# Substitutions in a minibinder against a fibronectin type-III domain-containing protein

The target is a fibronectin type-III domain-containing protein from a bioreactor metagenome.

Target sequence, possibly a single domain: MANQLQEQYHRYPALIPAYTHLHDRLPKEVSGLKAEWTKEGYLLHWKAEQSDTNPELARYFVVYCFKAGEKADITNPANIVTITNKTFYLLPYEKGNDKYKYVVTAVDRFHNESKKGKSKKVKL

Starting minibinder: SRREKDELLREALAAVDEILASRAANDPEAYDIFEMYRIKLERYRDRLSPPALEEALRKLRKMLQ

Modelled complex:
């Protein structure tokens, strides 16, 4: 089986045994990204189809925060504020004087991340 | 420099691995969450700057405290 012994960087696929489970499609972007006051506080929330088992659906979400005017770079993990399997995030509201924008991505069970979609601007 | 970046990346990846080991007994789903952190470090290593890696490393080390 010569091809399974390819020397170059074949180890990237081989070191991730689930490469045969990876596919070209990214999960859908979350929809309905909103920030609203609730009895629990100032809540960022979104909608998405989720499943722990269906590879086409989101399994969890990544929440990013940027200052307003900052480029929304989701490749940098330092911009992650939380990773959650819920469809909401309690915003750290202070006085409403500081401008931020939030991005939420969907991630499937193979760790394929959706496109970043629209950001939601908030005052915290 | 490349050497500075490779060193920071190595430290960040080591910190992720330490978090994964410390979280296993208390939150079995935490592995998938912090696997995304590792994946971003590896997938985007050529685009990450040393300041971005320093910030990521600082956040990871806080989680270990």
């Amino acid at each position: 089986m010569a091809n399974q012994l390819q020397e170059q960087y074949h180890r990237y696929p081989a070191l991730i045994p689930a490469y045969t489970h990876l596919h070209d499609r990214l999960p859908k972007e979350v929809s309905g990204l909103k920030a609203e006051w609730t009895k629990e506080g100032y809540l960022l929330h979104w909608k998405a189809e989720q499943s722990d088992t269906n590879p086409e659906l989101a399994r969890y979400f990544v929440v990013y925060c940027f200052k307003a005017g900052e480029k929304a770079d989701i490749t940098n993990p330092a911009n992650i504020v939380t990773i959650t399997n819920k469809t909401f995030y309690l915003l750290p509201y202070e006085k409403g004087n500081d401008k931020y924008k939030y991005v939420v991505t969907a991630v499937d069970r193979f760790h394929n991340e959706s496109k970043k979609g629209k950001s939601k601007k908030v005052k915290l | 420099s490349r050497r500075e970046k490779d060193e920071l990346l190595r430290e960040a990846l080591a910190a992720v691995d330490e978090i994964l080991a410390s979280r296993a007994a208390n939150d079995p789903e935490a592995y998938d969450i912090f696997e995304m952190y590792r994946i971003k470090l590896e997938r985007y290593r050529d685009r990450l700057s040393p300041p971005a890696l320093e910030e990521a490393l600082r956040k990871l080390r806080k989680m270990l405290q």

All structures here are computed, and the effect of each substitution is inferred from the predicted interface rather than measured.

1. The first step makes I33→V/E55→N in the starting binder, our initial working design. I33, on helix 2, rests against target I83, and E55, on helix 3, against target A78. Predicted binding is essentially unchanged, so neither substitution is kept. V33 still reaches target I83 while N55 only grazes target A78, suggesting that both sites tolerate a shorter side chain.

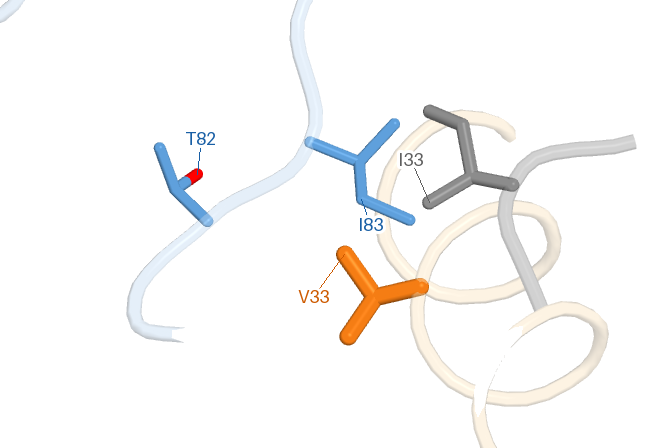
Binder I33→V beside target T82 and I83, with the old side chain gray, the new one orange and target residues blue. Here and below, any dashes link polar atoms that lie close in one sampled model; the text follows the consensus of the predictions, so the two can differ.

2. In V16→L/R47→T/R58→E, only R47 starts with a steady partner, lying against target T75. The set has little effect on predicted binding and is left behind. None of the new residues holds a target contact, so the one made by R47 looks dispensable.

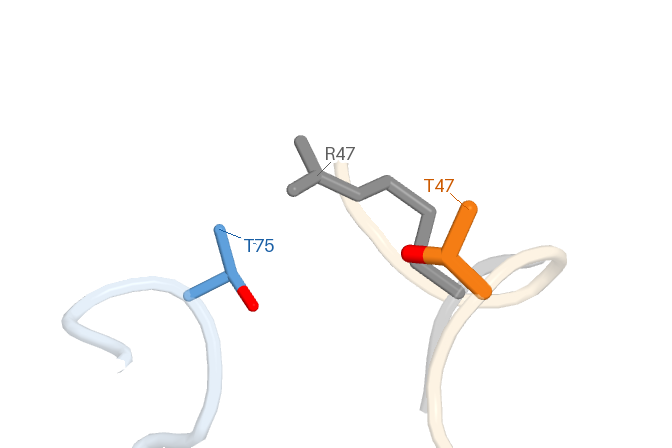
Binder R47→T beside target T75.

3. E29→Y/E35→S/Y37→F falls entirely on helix 2. E29 hydrogen-bonds to target N85, E35 brushes target H111, and Y37 covers target P77 and I80. Predicted binding stays level, and the working design stands. Y29 hydrogen-bonds to target D52, S35 sits against target H111, and F37 keeps the tyrosine's partners. Contacts are both gained and lost elsewhere, so the effects may cancel.

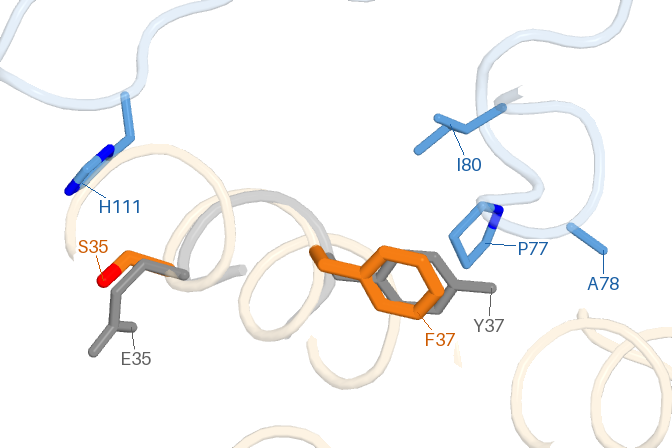
Binder Y37→F/E35→S with target P77, A78, I80 and H111.

4. Two binder lysines are replaced in K40→F/K59→T. K40 lies among target Y64, P77 and I80, hydrogen-bonds to target Y64 and the I74 backbone, and forms a salt bridge with target E113. K59 hydrogen-bonds to the backbone of target A78. The pair is predicted to diminish binding sharply and is dropped. The binder can no longer be placed reliably. Phenylalanine cannot supply the polar bonds of K40, a likely cause, although losing K59 may contribute.

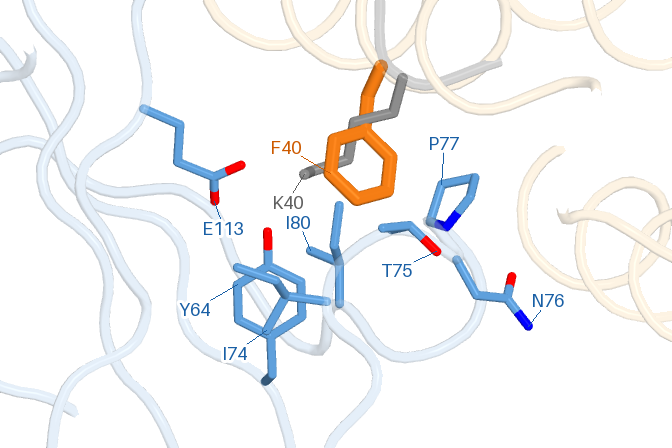
Binder K40→F, laid onto the earlier pose, with target Y64, I74, P77, I80 and E113.

5. Next comes D32→Y/I33→T. D32 has a salt bridge with target R59, a backbone hydrogen bond to target Y60 and a contact with target H111, while I33 meets target I83. Binding is predicted to be much the same, and the pair is not adopted. Y32 leans on target Y60 and T33 hardly reaches target I83. Either the salt bridge is worth little or the aromatic contact makes up for it.

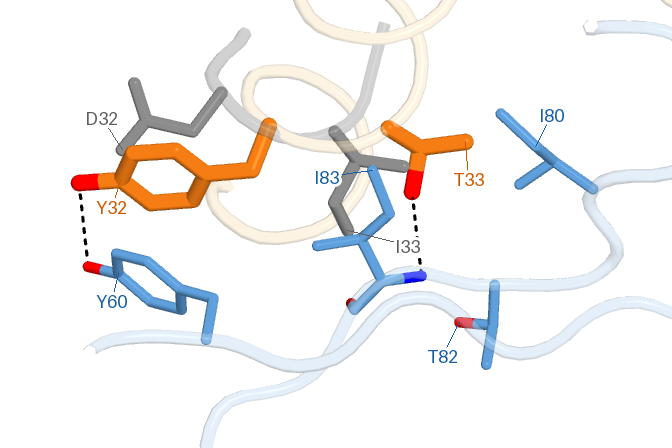
Binder D32→Y/I33→T with target Y60, I80, T82 and I83, the old binder laid onto the new pose.

6. K40→R/R47→M changes the lysine bonded to target Y64, I74 and E113, along with the arginine beside target T75. Predicted binding is greatly diminished, with no dependable placement of the binder, so both are discarded. Since R47 was replaced without evident cost in step 2, suspicion falls on R40. Its charge is the same, but the broad guanidinium group may not fit where lysine's compact amine does.

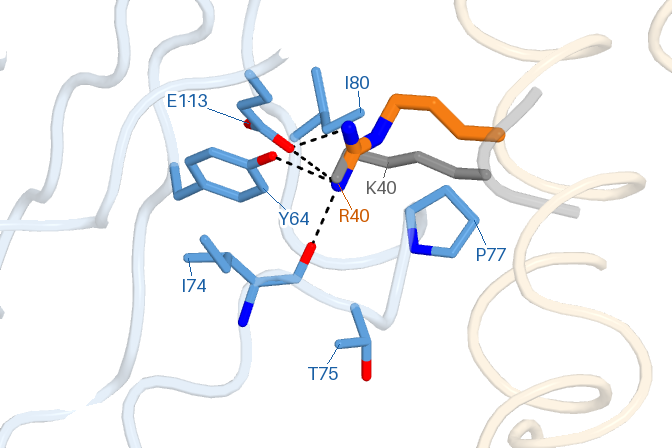
Binder K40→R among target Y64, I74, T75, P77, I80 and E113.

7. E29→Q/A30→L alters neighbors on helix 2, where E29 hydrogen-bonds to target N85 and A30 has no lasting partner. This step is predicted to boost binding and becomes the working design. Q29 now hydrogen-bonds to the backbone of target I83, in a strand, while L30 stays off the target. An amide can donate a hydrogen bond as well as accept one, which may suit that backbone, but leucine could also be helping within the binder.

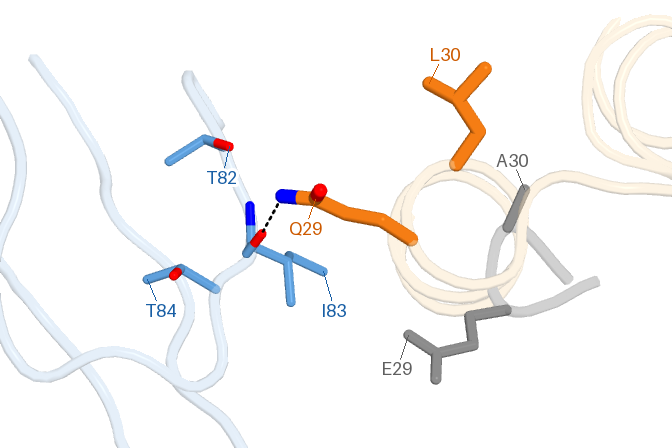
Binder E29→Q/A30→L with target T82, I83 and T84, the old binder laid onto the new pose.

8. I39→R/D46→G replaces an isoleucine resting on target H111 and an aspartate with no steady target contact. The change is predicted to diminish binding and is not kept. R39 stays against target H111 and adds a hydrogen bond to it, so the contacts do not explain the loss. A flexible glycine may destabilize helix 2.

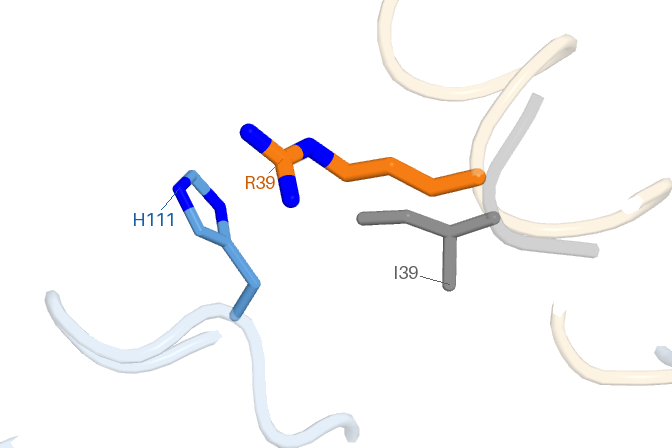
Binder I39→R beside target H111.

9. A21→Q/L41→S/A56→E touches all three helices. A21 is off the interface, L41 sits against target P77, and A56 just brushes target A78. Binding is predicted to diminish steeply, and the working design is retained. No reliable complex emerges. Serine may remove nonpolar cover from the target proline, or glutamate may crowd the neighboring alanine; this step cannot separate those effects.

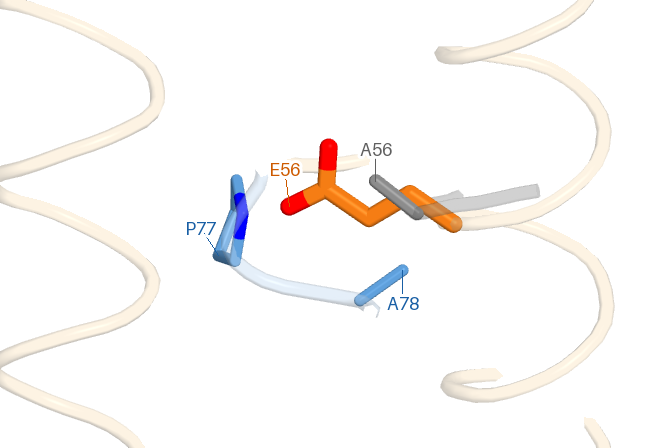
Binder A56→E near target P77 and A78.

10. In I39→R/E42→R, the isoleucine on target H111 changes together with a helix 2 glutamate that has no target partner. Predicted binding hardly moves, and neither is carried forward. R39 lies against target H111, much as isoleucine does, and R42 finds no stable contact, consistent with an interface that has gained little.

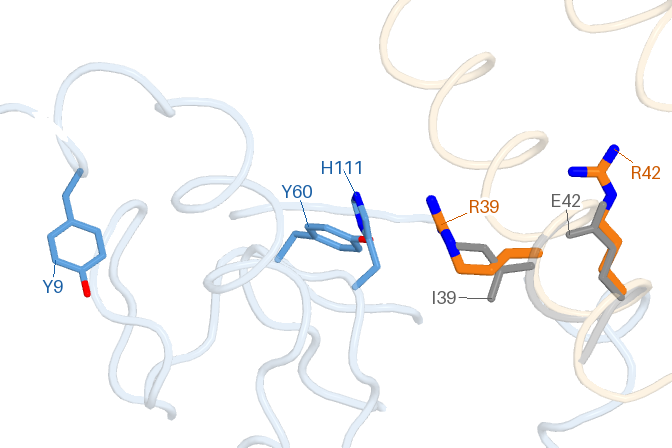
Binder I39→R/E42→R with target Y9, Y60 and H111.

11. Q29→E/M36→I/Y37→F runs along the contact face of helix 2. Q29 bonds to the backbone of target I83, M36 nestles among target V62, I80, I83 and V107, and Y37 covers target P77 and A78. Together they diminish predicted binding and are set aside. The binder shifts: E29 returns to target N85, I36 meets target Y60, I83, V107 and H111, and K40 loses target P77. Undoing Q29 or placing a stiff, branched residue at 36 could each be responsible.

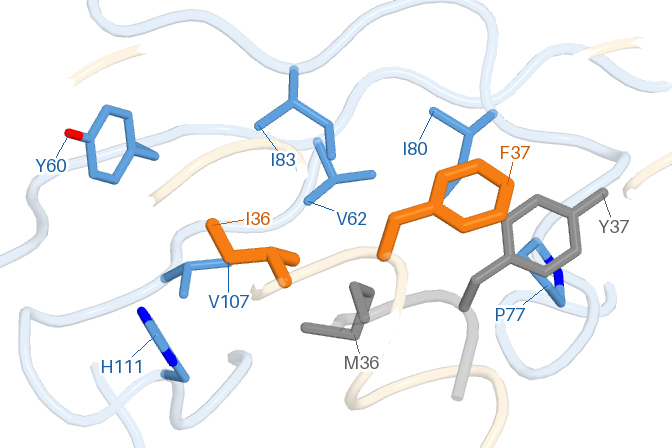
Binder M36→I/Y37→F with target Y60, V62, P77, I80, I83, V107 and H111.

12. N26→V/I39→R pairs a loop asparagine, free of steady target contacts, with the isoleucine against target H111. The prediction is for diminished binding, so the working design stays. R39 keeps the histidine contact and V26 makes none, leaving no obvious cause at the interface. Valine may fit the loop's backbone geometry less well than asparagine.

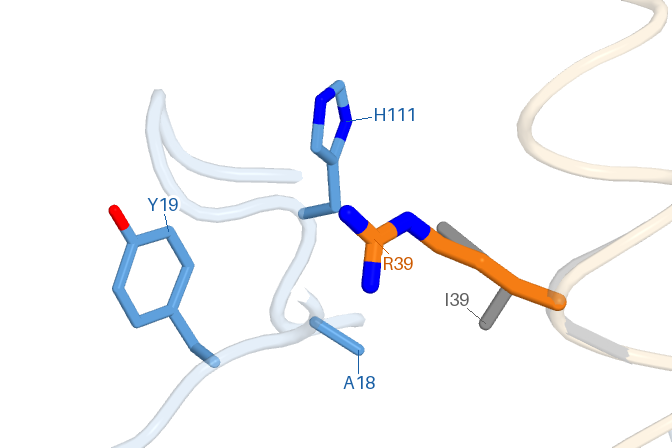
Binder I39→R with target A18, Y19 and H111.

13. With D17→E/Y44→R, the helix 1 aspartate has no target partner, whereas Y44 on helix 2 lies over target T75. This is predicted to diminish binding severely and is rejected. The binder's position becomes uncertain. Because the change at 17 is conservative and off the interface, replacing the aromatic ring with a flexible, charged chain is the likelier cause.

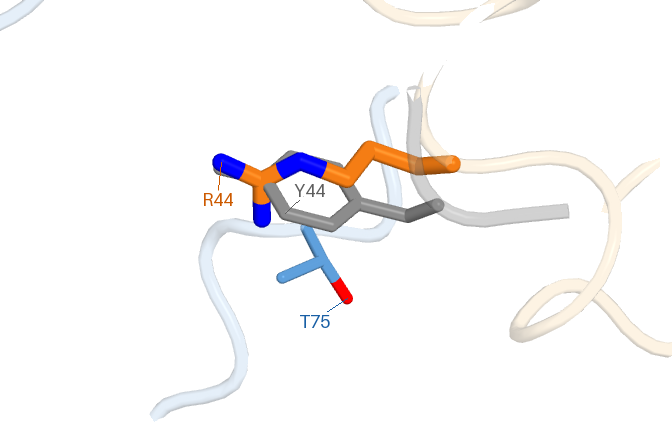
Binder Y44→R beside target T75.

14. F34→M/I39→R combines two helix 2 positions: F34 has no persistent target contact, and I39 rests on target H111. The pair is predicted to boost binding strongly and enters the working design. R39 hydrogen-bonds to target H111, Y37 gains a hydrogen bond to the backbone of target P77, and M36 leaves target V107. R39 brought no gain with its earlier companions, so M34 or the combination probably matters. M34 remains off the target and may act by changing how the helix settles.

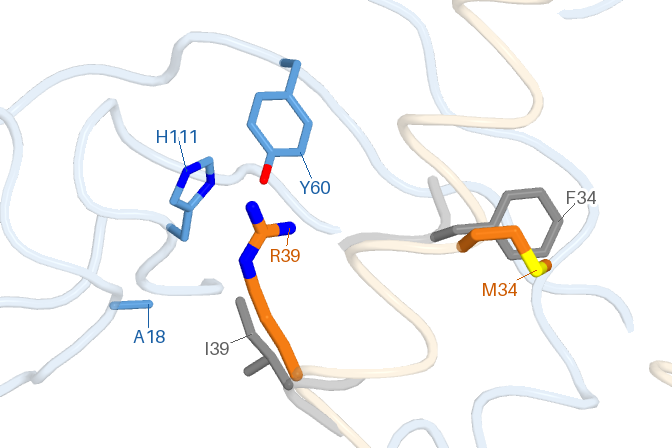
Binder I39→R/F34→M with target A18, Y60 and H111.

15. D32→E/P50→E/E55→K follows. D32 now lies against target I83; on helix 3, P50 has no target partner and E55 touches target A78. Predicted binding gets a boost, and all three are carried forward. K55 keeps that contact and adds a salt bridge to target E70 and a hydrogen bond to target N79. The binder's A52 gains a backbone hydrogen bond to target N76, E32 stays on target I83, and E50 remains free. Reversing the charge near a target glutamate is an appealing explanation, though removing the proline may also help.

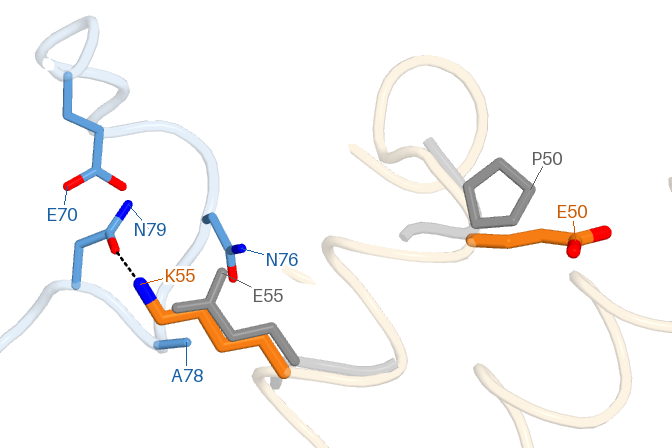
Binder E55→K/P50→E with target E70, N76, A78 and N79.

16. L48→F/A52→I enlarges two residues that meet target N76, the loop residue L48 by packing and A52 through a backbone hydrogen bond. Predicted binding is heavily diminished, and the pair is dropped. F48 moves onto target P77, I52 scarcely reaches target N76, and K55 loses target E70, A78 and N79. The extra bulk probably pushes helix 3 away.

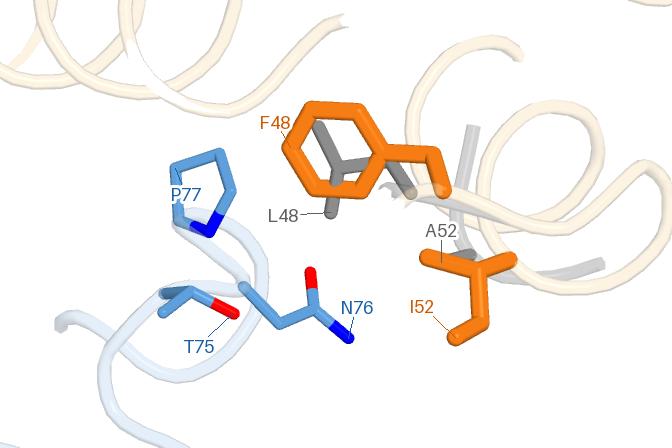
Binder L48→F/A52→I with target T75, N76 and P77.

17. I33→Y/Y37→W/Y44→E changes three contacting residues. I33 meets target I83, Y37 covers target P77 and A78 and bonds to the proline's backbone, and Y44 rests on target T75. The set is predicted to diminish binding and is not taken up. Y33 hydrogen-bonds to the backbone of target I80 and E44 still touches target T75, but W37 lacks the tyrosine's hydrogen bond. Q29 also loses target T82, and M36 loses target I80 and I83, suggesting that the larger rings unseat this stretch of helix 2.

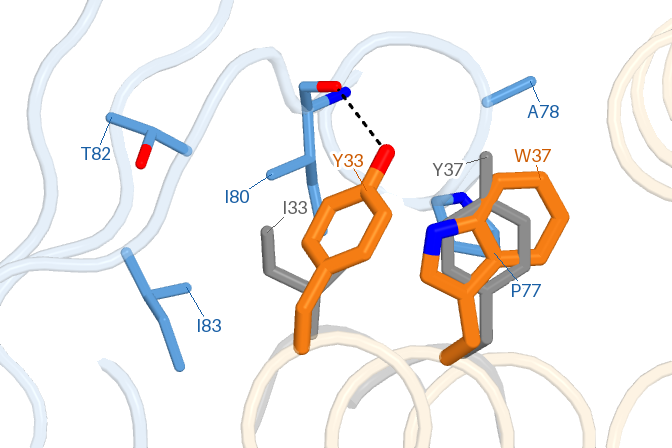
Binder I33→Y/Y37→W with target P77, A78, I80, T82 and I83.

18. Of the residues in V16→L/M36→F/K62→E, only M36 engages the target, at Y60, I80 and I83. Binding is predicted to diminish markedly, so the working design is unchanged. F36 keeps those partners and also reaches target V62, V107 and E113, while K59 loses its bond to the backbone of target A78. Touching more need not mean fitting better: the ring may crowd the site, although K62→E could share the blame.

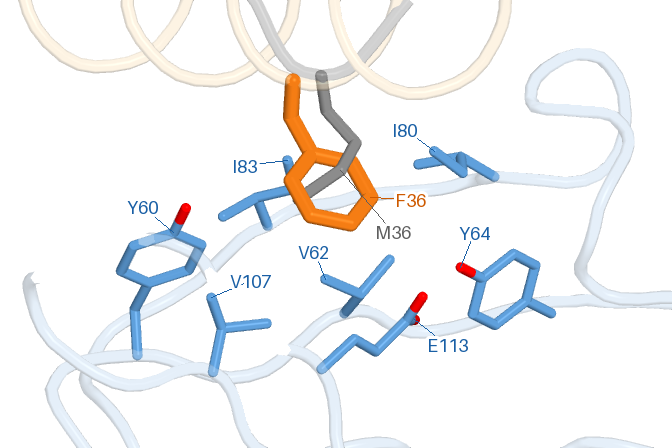
Binder M36→F among target Y60, V62, Y64, I80, I83, V107 and E113.

The best design overall comes from step 15 and carries E29→Q/A30→L/D32→E/F34→M/I39→R/P50→E/E55→K. It is predicted to bind far better than the starting binder, with a confidently modelled interface.

Final sequence: SRREKDELLREALAAVDEILASRAANDPQLYEIMEMYRRKLERYRDRLSEPALEKALRKLRKMLQ

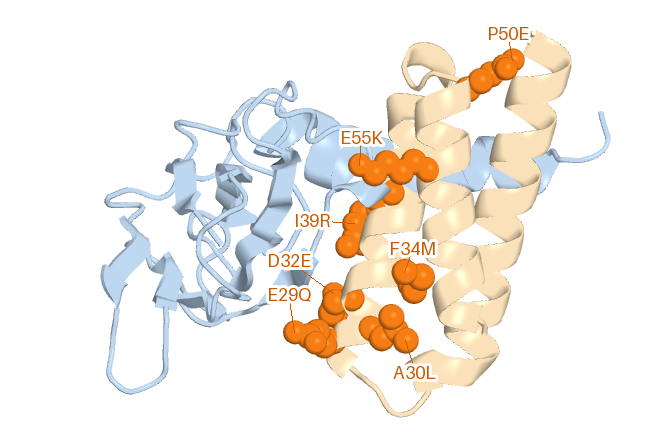
The final complex, with the target pale blue, the binder pale orange and side chains that differ from the start as orange spheres.

The predictions favor a binder whose helix 2 covers the target's nonpolar P77, I80 and I83, with lysine at 40 reaching target Y64, E113 and the I74 backbone. Around it they favor a flexible methionine at 36, tyrosine at 37 and leucine at 41 against target P77, and tyrosine at 44 over target T75. Polar contacts border this patch: glutamine at 29 for target T82 and the I83 backbone, arginine at 39 (in the company of M34) for target Y60 and H111, and lysines at 55 and 59 for target E70, N79 and A78. Binder positions 32 and 47 appear tolerant, and 33 accepts smaller side chains.

The predictions disfavor replacing K40, even with arginine, as well as added bulk at 36, 48 or 52, a small polar residue at 41, and charge at 44 or 56. Positions off the interface also deserve care, since glycine at 46 and valine at 26 both accompany predicted losses. Every step changes several residues at once, so each of these single-position preferences remains an inference.